# Nanobody design against CobY

The target is CobY, a predicted adenosylcobinamide-phosphate guanylyltransferase from the TACK group.

Target sequence: MNVIIMAGGRGSRLGYLEKPLVEVCGRPMVDGVLRAAAAVEEPILCTSPFVPNVERLYCGSLRCVRGSGDYVSDLGTALEAVGVPALVLPADMPFLDHGIRELRRFVDMALESRAQVITLNVCRHGRCYQPGVSVFRMPSGEWEDIHILWRAALMDVDDPGDLEEARGYCGITEEGRPEG

Starting nanobody, numbered sequentially along the chain: EVQLQASGGGFVQPGGSLRLSCAASGYTDRILAYGWFRQAPGKEREFVSAIALVLGPSTYYADSVKGRFTISRDNSKNTVYLQMNSLRAEDTATYYCAPRGSGIRSSVTGLLAYWGQGTQVTVSS

Folding the sequences together gives this model.
Amino acid sequence: MNVIIMAGGRGSRLGYLEKPLVEVCGRPMVDGVLRAAAAVEEPILCTSPFVPNVERLYCGSLRCVRGSGDYVSDLGTALEAVGVPALVLPADMPFLDHGIRELRRFVDMALESRAQVITLNVCRHGRCYQPGVSVFRMPSGEWEDIHILWRAALMDVDDPGDLEEARGYCGITEEGRPEG
Amino acid sequence: EVQLQASGGGFVQPGGSLRLSCAASGYTDRILAYGWFRQAPGKEREFVSAIALVLGPSTYYADSVKGRFTISRDNSKNTVYLQMNSLRAEDTATYYCAPRGSGIRSSVTGLLAYWGQGTQVTVSS
Repeated sequence: MNVIIMAGGRGSRLGYLEKPLVEVCGRPMVDGVLRAAAAVEEPILCTSPFVPNVERLYCGSLRCVRGSGDYVSDLGTALEAVGVPALVLPADMPFLDHGIRELRRFVDMALESRAQVITLNVCRHGRCYQPGVSVFRMPSGEWEDIHILWRAALMDVDDPGDLEEARGYCGITEEGRPEG
Repeated sequence: EVQLQASGGGFVQPGGSLRLSCAASGYTDRILAYGWFRQAPGKEREFVSAIALVLGPSTYYADSVKGRFTISRDNSKNTVYLQMNSLRAEDTATYYCAPRGSGIRSSVTGLLAYWGQGTQVTVSS
């Protein structure tokens, strides 16, 4: 199973930052995703011209595939370069390394599916979202949605409100670090 | 953040045609595919058709609708269409459109997807 982390986005909803490098609980958000990914397979990082510091910090030790910064075309480029089956992860799930059991269960369910693309849906308070966790058994095709209940380990960070909420979990997710 | 709105349903006789529309609004640049699904009363949701955008547009159909239904997309209007021809009584259902992507959030409570309200298609014998 190849593992691709989509880290080349512009981060427009969080202003001018390289979103994968935004810190939560003393580390870049992408670090939690990298640790979770390594439990499946050494990840390949999809980057772009918009994330030069991500490239500087990670592409010396990880294989990187550089895209344009357009998510749809960059995913296509990464899938062609890396090959299927592939687990695709976003770079903005800061606590995913506390959700490795859920991630592995999702992968197992996805590999048993007859669909070509299997997408994780996370549901909280009667609302669901797709954080960008998917298994591509083929680059495209019929899809299946797998729904799971929200846990903090599965939160994604898209806007300043999400970032504030994520930082509120630091005492819970880091042993020995109580906060107010 | 993403809202899809299905429309164009109605009452039609067997053998007739309808064209459904799915208008997408909000943060749509991370949508990888659009899908049509349907649900008849007392039945499970079933896949009808999809258009995938990754590696160029590709279309997919459930076996039950192949040759009768055609999915298409107008990129300039962020709108996906389902042309339904040779309609049968078995096609009677509420039709929903749904996205697949990254960072996609539902705007509707009570439903497990970003489907919004569906559009009713009734094929009367």

All structures and binding outcomes here come from computation rather than measurement.

## 1. Positions 53, 105, 110 and 114

This mutant has tryptophan in place of Leu53 in CDR2 and, in CDR3, asparagine in place of Arg105, tryptophan in place of Gly110 and serine in place of Tyr114. The modelled interaction gets much weaker than that of the starting design, which remains the current lead. Neutral Asn105 cannot form arginine's salt bridges to the target's Asp156, Asp158 and Asp162. Ser114 gives up packing on target Tyr129 and Gln130, and Trp110 trades a backbone hydrogen bond for new packing. No single edit can be blamed.

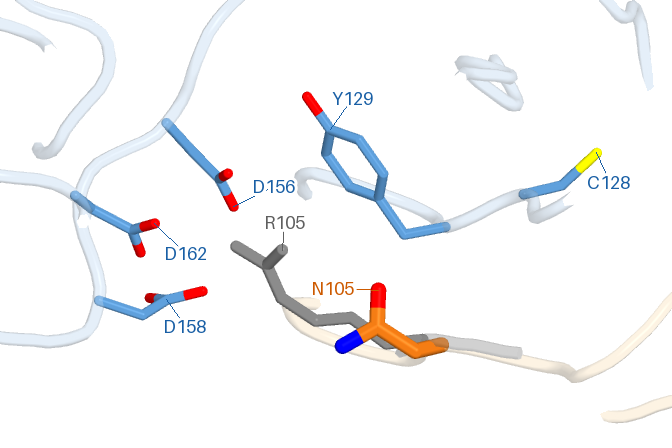
Asparagine in place of Arg105 near target Asp156, Asp158 and Asp162, with the old side chain gray, the new one orange and target residues blue. Dashes in these pictures mark polar contacts in a single prediction; the discussion ignores those that don't recur across predictions.

## 2. Positions 32, 58, 101 and 110

With tyrosine in place of Leu32 (CDR1), leucine in place of Ser58 (CDR2), leucine in place of Gly101 and tyrosine in place of Gly110, the modelled interaction weakens sharply. No reliable binding arrangement emerges. Leu32 normally rests on the target's helical Tyr71, Val72 and Leu75, and Gly101 bonds through its backbone to target Gln130. Every edit adds bulk, so crowding is plausible.

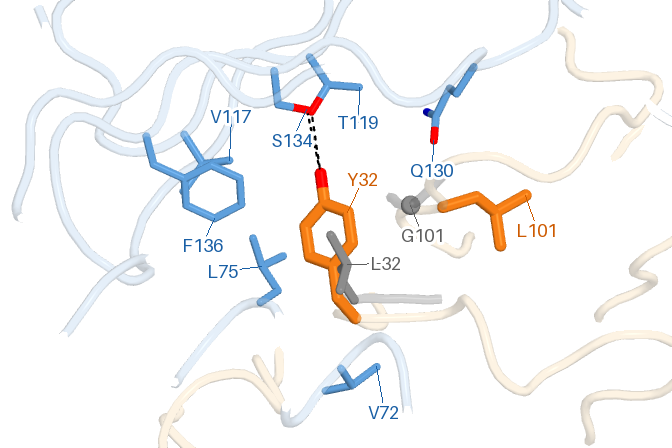
Tyrosine in place of Leu32 and leucine in place of Gly101, with target Val72, Leu75 and Gln130.

## 3. Position 105

Isoleucine in place of Arg105 makes the modelled interaction weaker. It still packs against target Tyr129, but the salt bridges vanish, along with some CDR3 backbone bonds. The aspartate cluster probably needs a positive partner.

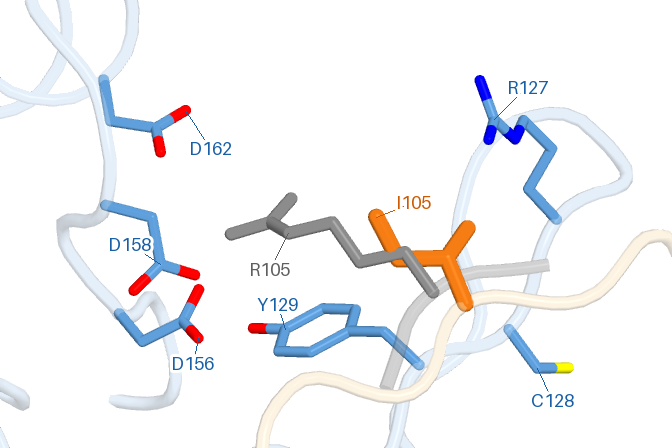
Isoleucine in place of Arg105, with target Tyr129, Asp156, Asp158 and Asp162.

## 4. Positions 33, 52, 55 and 106

The edits are glutamine in place of Ala33 (CDR1), asparagine in place of Ala52 and glycine in place of Leu55 (CDR2), and tyrosine in place of Ser106 (CDR3). The modelled interaction gets stronger, and this mutant becomes the current lead.

Where alanine only grazed the target, Asn52 hydrogen-bonds to Ser140, Trp143 and the Gly141 backbone. Tyr106 keeps serine's backbone pairing with target Cys128, lays its ring against that residue and bonds to target Asn121 and His147. Gln33 still packs on target Trp143, while Gly55 sheds most of leucine's contacts. The new hydrogen bonds may outweigh the lost packing, though the edits cannot be separated here.

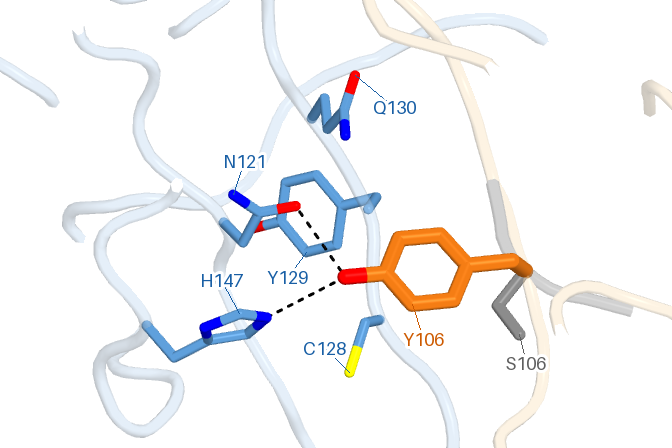
Tyrosine in place of Ser106, with target Asn121, Cys128 and His147.

## 5. Positions 52, 101, 105 and 106

Glutamine in place of Asn52, serine in place of Gly101, lysine in place of Arg105 and valine in place of Tyr106 leave the modelled interaction far weaker. The longer Gln52 bonds to the target's Pro139 backbone instead of asparagine's partners. Lys105 bridges only to target Asp158, and Val106 loses tyrosine's hydrogen bonds. Ser101 adds a bond to target Gln130, apparently too little to compensate.

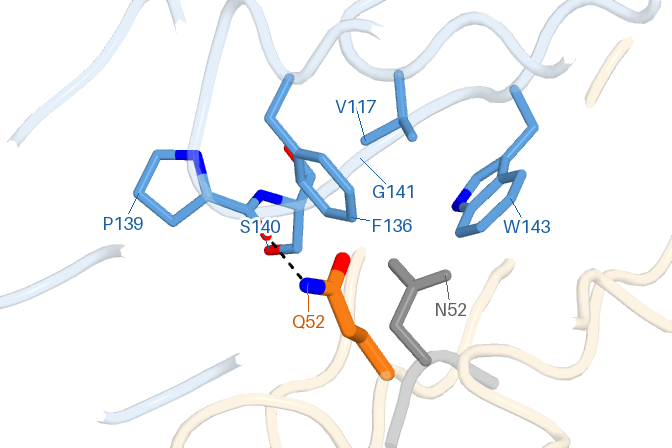
Glutamine in place of Asn52, with target Pro139, Ser140, Gly141 and Trp143.

## 6. Positions 32, 33, 102 and 106

This mutant carries valine in place of Leu32, asparagine in place of Gln33, threonine in place of Ser102 and arginine in place of Tyr106. Its modelled interaction is much weaker. The nanobody shifts on the target: Arg106 pairs with target Glu144 instead of Cys128, Thr102 leaves target Tyr71 and Pro131, and Val32 loses target Val72 and Leu75. The new salt bridge seems poor compensation for displacing CDR3.

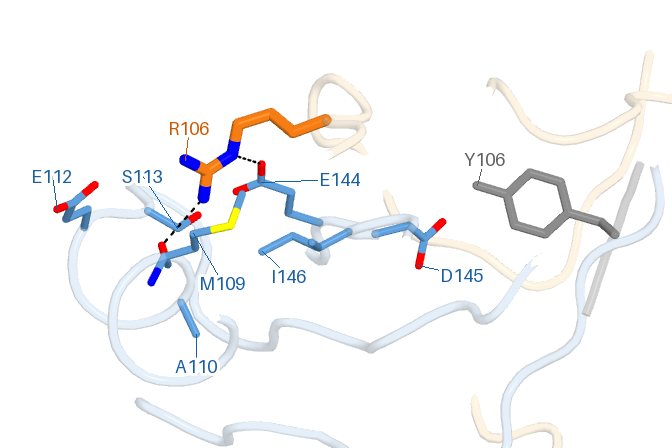
Arginine in place of Tyr106 near target Glu144, with the old binder overlaid on the new pose.

## 7. Position 108

The modelled interaction weakens with leucine in place of Val108 in CDR3. Leucine keeps the backbone bond to target Gly126 and adds packing on target Cys128, but the binder's Asn52 loses its bond to target Trp143. The larger side chain may disturb the overall fit.

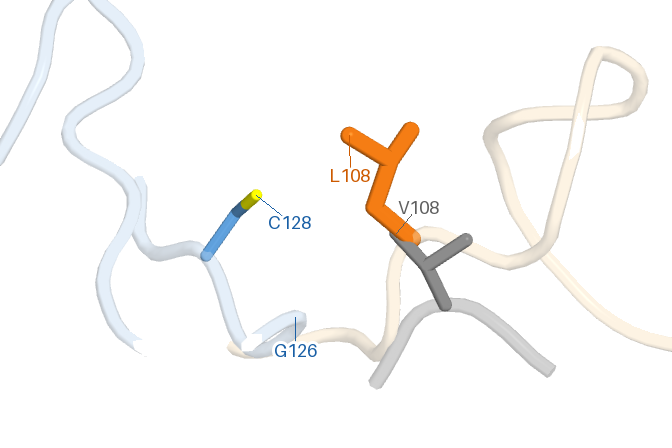
Leucine in place of Val108, with target Gly126 and Cys128.

## 8. Position 111

Glycine in place of Leu111 in CDR3 strengthens the modelled interaction, making this mutant the current lead. Neither residue touches the target consistently, so contacts do not explain the gain. Glycine might let the loop bend more comfortably.

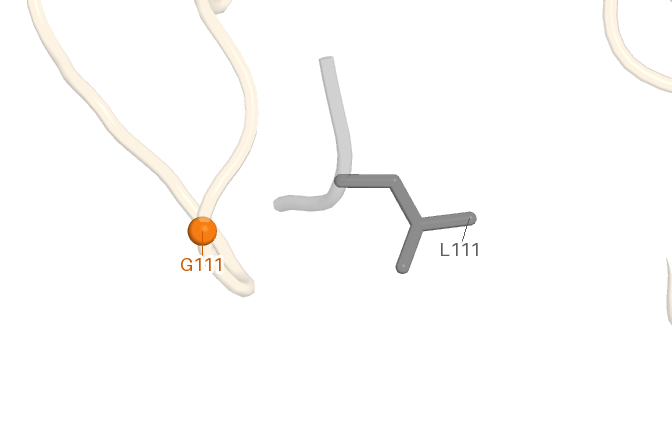
Glycine in place of Leu111, with the old binder overlaid on the new pose and no target residue close enough to draw.

## 9. Position 104

Serine in place of Ile104 in CDR3 gives a weaker modelled interaction. Both residues pack against target Gln130 and pair with its backbone, but the neighbouring binder Arg105 now loses target Asp162. Branched isoleucine may hold this stretch in a better shape.

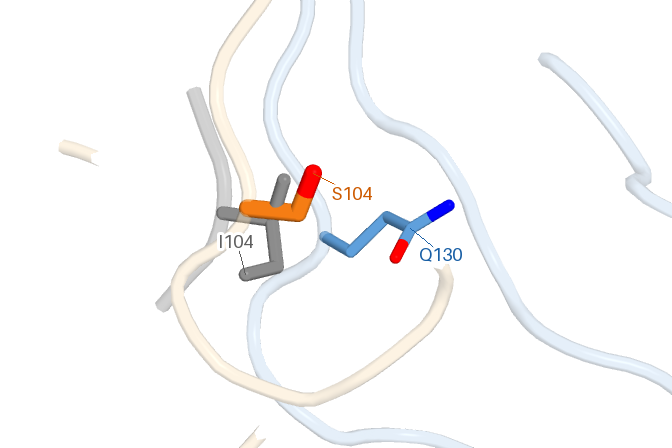
Serine in place of Ile104, with target Gln130.

## 10. Positions 32, 53, 55 and 106

With methionine in place of Leu32, arginine in place of Leu53, methionine in place of Gly55 and leucine in place of Tyr106, the modelled interaction gets far weaker. Arg53 takes up packing on target Val72 as Met32 loses it, and Met55 reaches target Gly76, Glu80 and Pro139. Leu106 retains only the backbone bond to target Cys128. Losing tyrosine's ring and hydroxyl is a likely contributor.

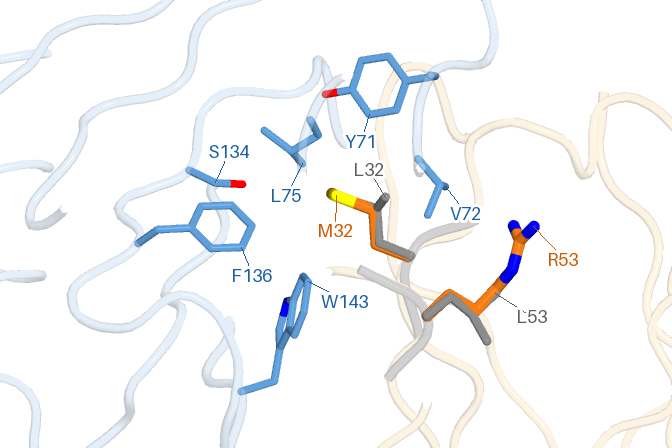
Methionine in place of Leu32 and arginine in place of Leu53, with target Tyr71, Val72 and Leu75.

## 11. Position 54

Arginine in place of Val54 in CDR2 greatly weakens the modelled interaction. Valine packs on target Leu75, whereas arginine moves to Val72 and forms a salt bridge with Asp70. The binder's Leu32 and Asn52 both lose target Trp143, suggesting that a long, charged residue on this hydrophobic patch unseats its neighbours.

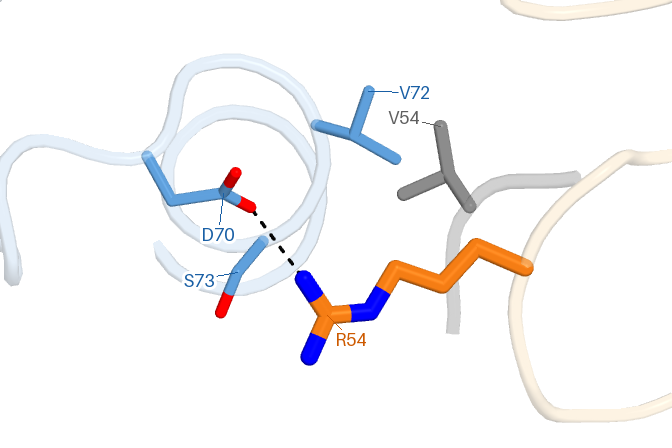
Arginine in place of Val54 near target Asp70 and Val72, with the old binder overlaid on the new pose.

## 12. Position 27

Proline in place of Tyr27 in CDR1 leaves the modelled interaction about the same, and the current lead is kept. Tyrosine lies against target Arg13 while proline only brushes it, so this contact seems to matter little.

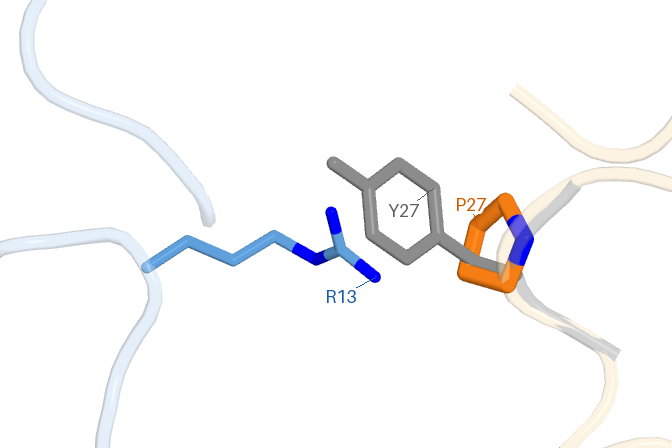
Proline in place of Tyr27, with target Arg13.

## 13. Position 106

With histidine in place of Tyr106, the modelled interaction gets weaker. Histidine keeps the contacts with target Cys128 and Asn121 but bonds to Gln130 instead of His147. The binder's Ser58 also loses its bond to target Ser140. Tyrosine's longer reach probably suits this site better.

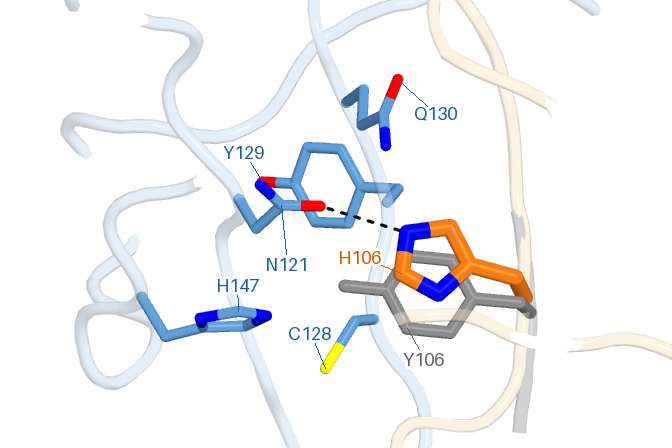
Histidine in place of Tyr106, with target Asn121, Cys128, Gln130 and His147.

## 14. Position 101

Tyrosine in place of Gly101 makes the modelled interaction much weaker, and the nanobody finds no dependable placement. Glycine's backbone bonds to target Gln130, probably too close to leave room for a ring. This fits the earlier leucine mutant, which also lacked a reliable pose, and the serine mutant, which kept the bond.

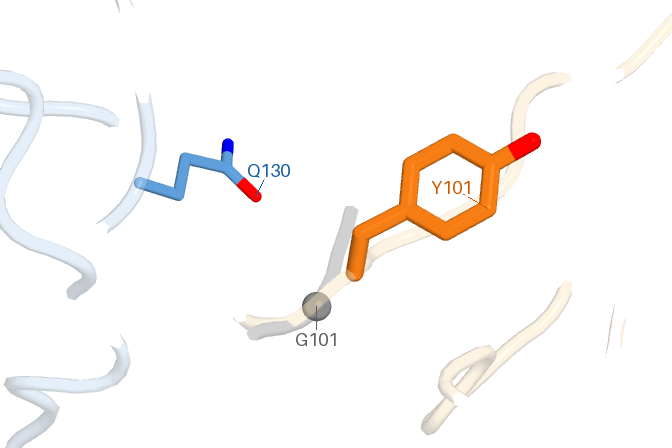
Tyrosine in place of Gly101, with target Gln130.

## 15. Position 99

The modelled interaction is weaker with serine in place of Pro99, at the base of CDR3. Both make only glancing contact with target Gln130, so contacts offer no explanation. Proline's rigidity may help support the loop.

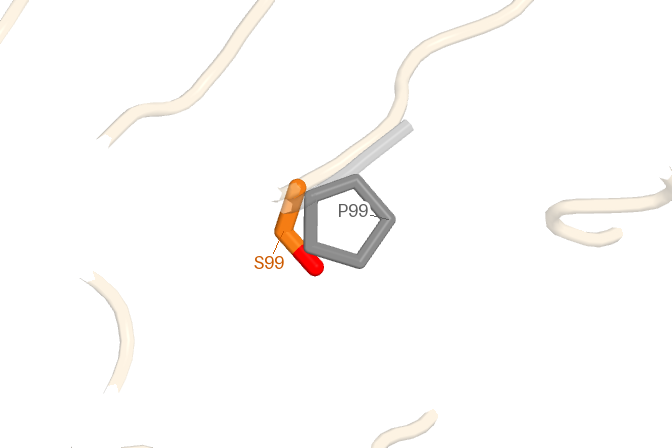
Serine in place of Pro99, with no target residue close enough to draw.

## Best design

Mutant 8 is the best overall, with a confidently predicted interface and a far stronger modelled interaction than the start. It carries Gln33, Asn52, Gly55, Tyr106 and Gly111.

Final sequence: EVQLQASGGGFVQPGGSLRLSCAASGYTDRILQYGWFRQAPGKEREFVSAINLVGGPSTYYADSVKGRFTISRDNSKNTVYLQMNSLRAEDTATYYCAPRGSGIRYSVTGGLAYWGQGTQVTVSS

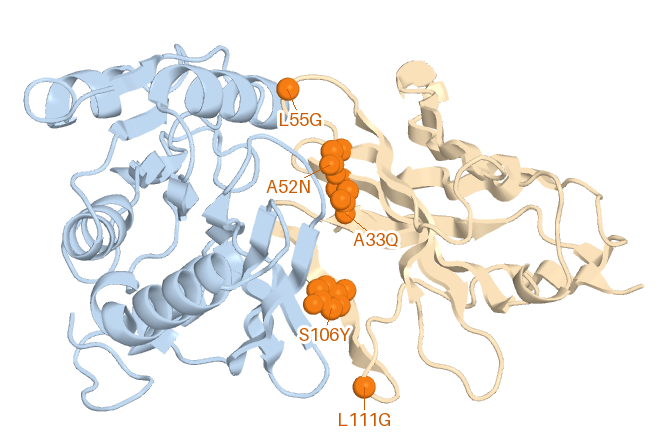
The final complex, with the target pale blue, the binder pale orange and changed side chains as orange spheres.

## What the predictions favor

The predictions favor a CDR3 whose backbone pairs with the target from Gly126 to Gln130. Along it, the binder does best with arginine at 105 for the aspartate cluster, tyrosine at 106 to reach target Asn121 and His147, and glycine at 101. Pro99, Ile104, Val108 and Gly111 each beat the alternative tried, possibly by shaping the loop.

Elsewhere, the binder's hydrophobic Leu32 and Val54 cover the target helix around Leu75, and its short, polar Asn52 bonds to target Ser140, Gly141 and Trp143. Support for Leu32 and Asn52 comes only from combined edits, and position 27 appears tolerant.

The models argue against bulk at 101, removing the charge at 105, and arginine at 54, whose new salt bridge comes at the expense of established contacts.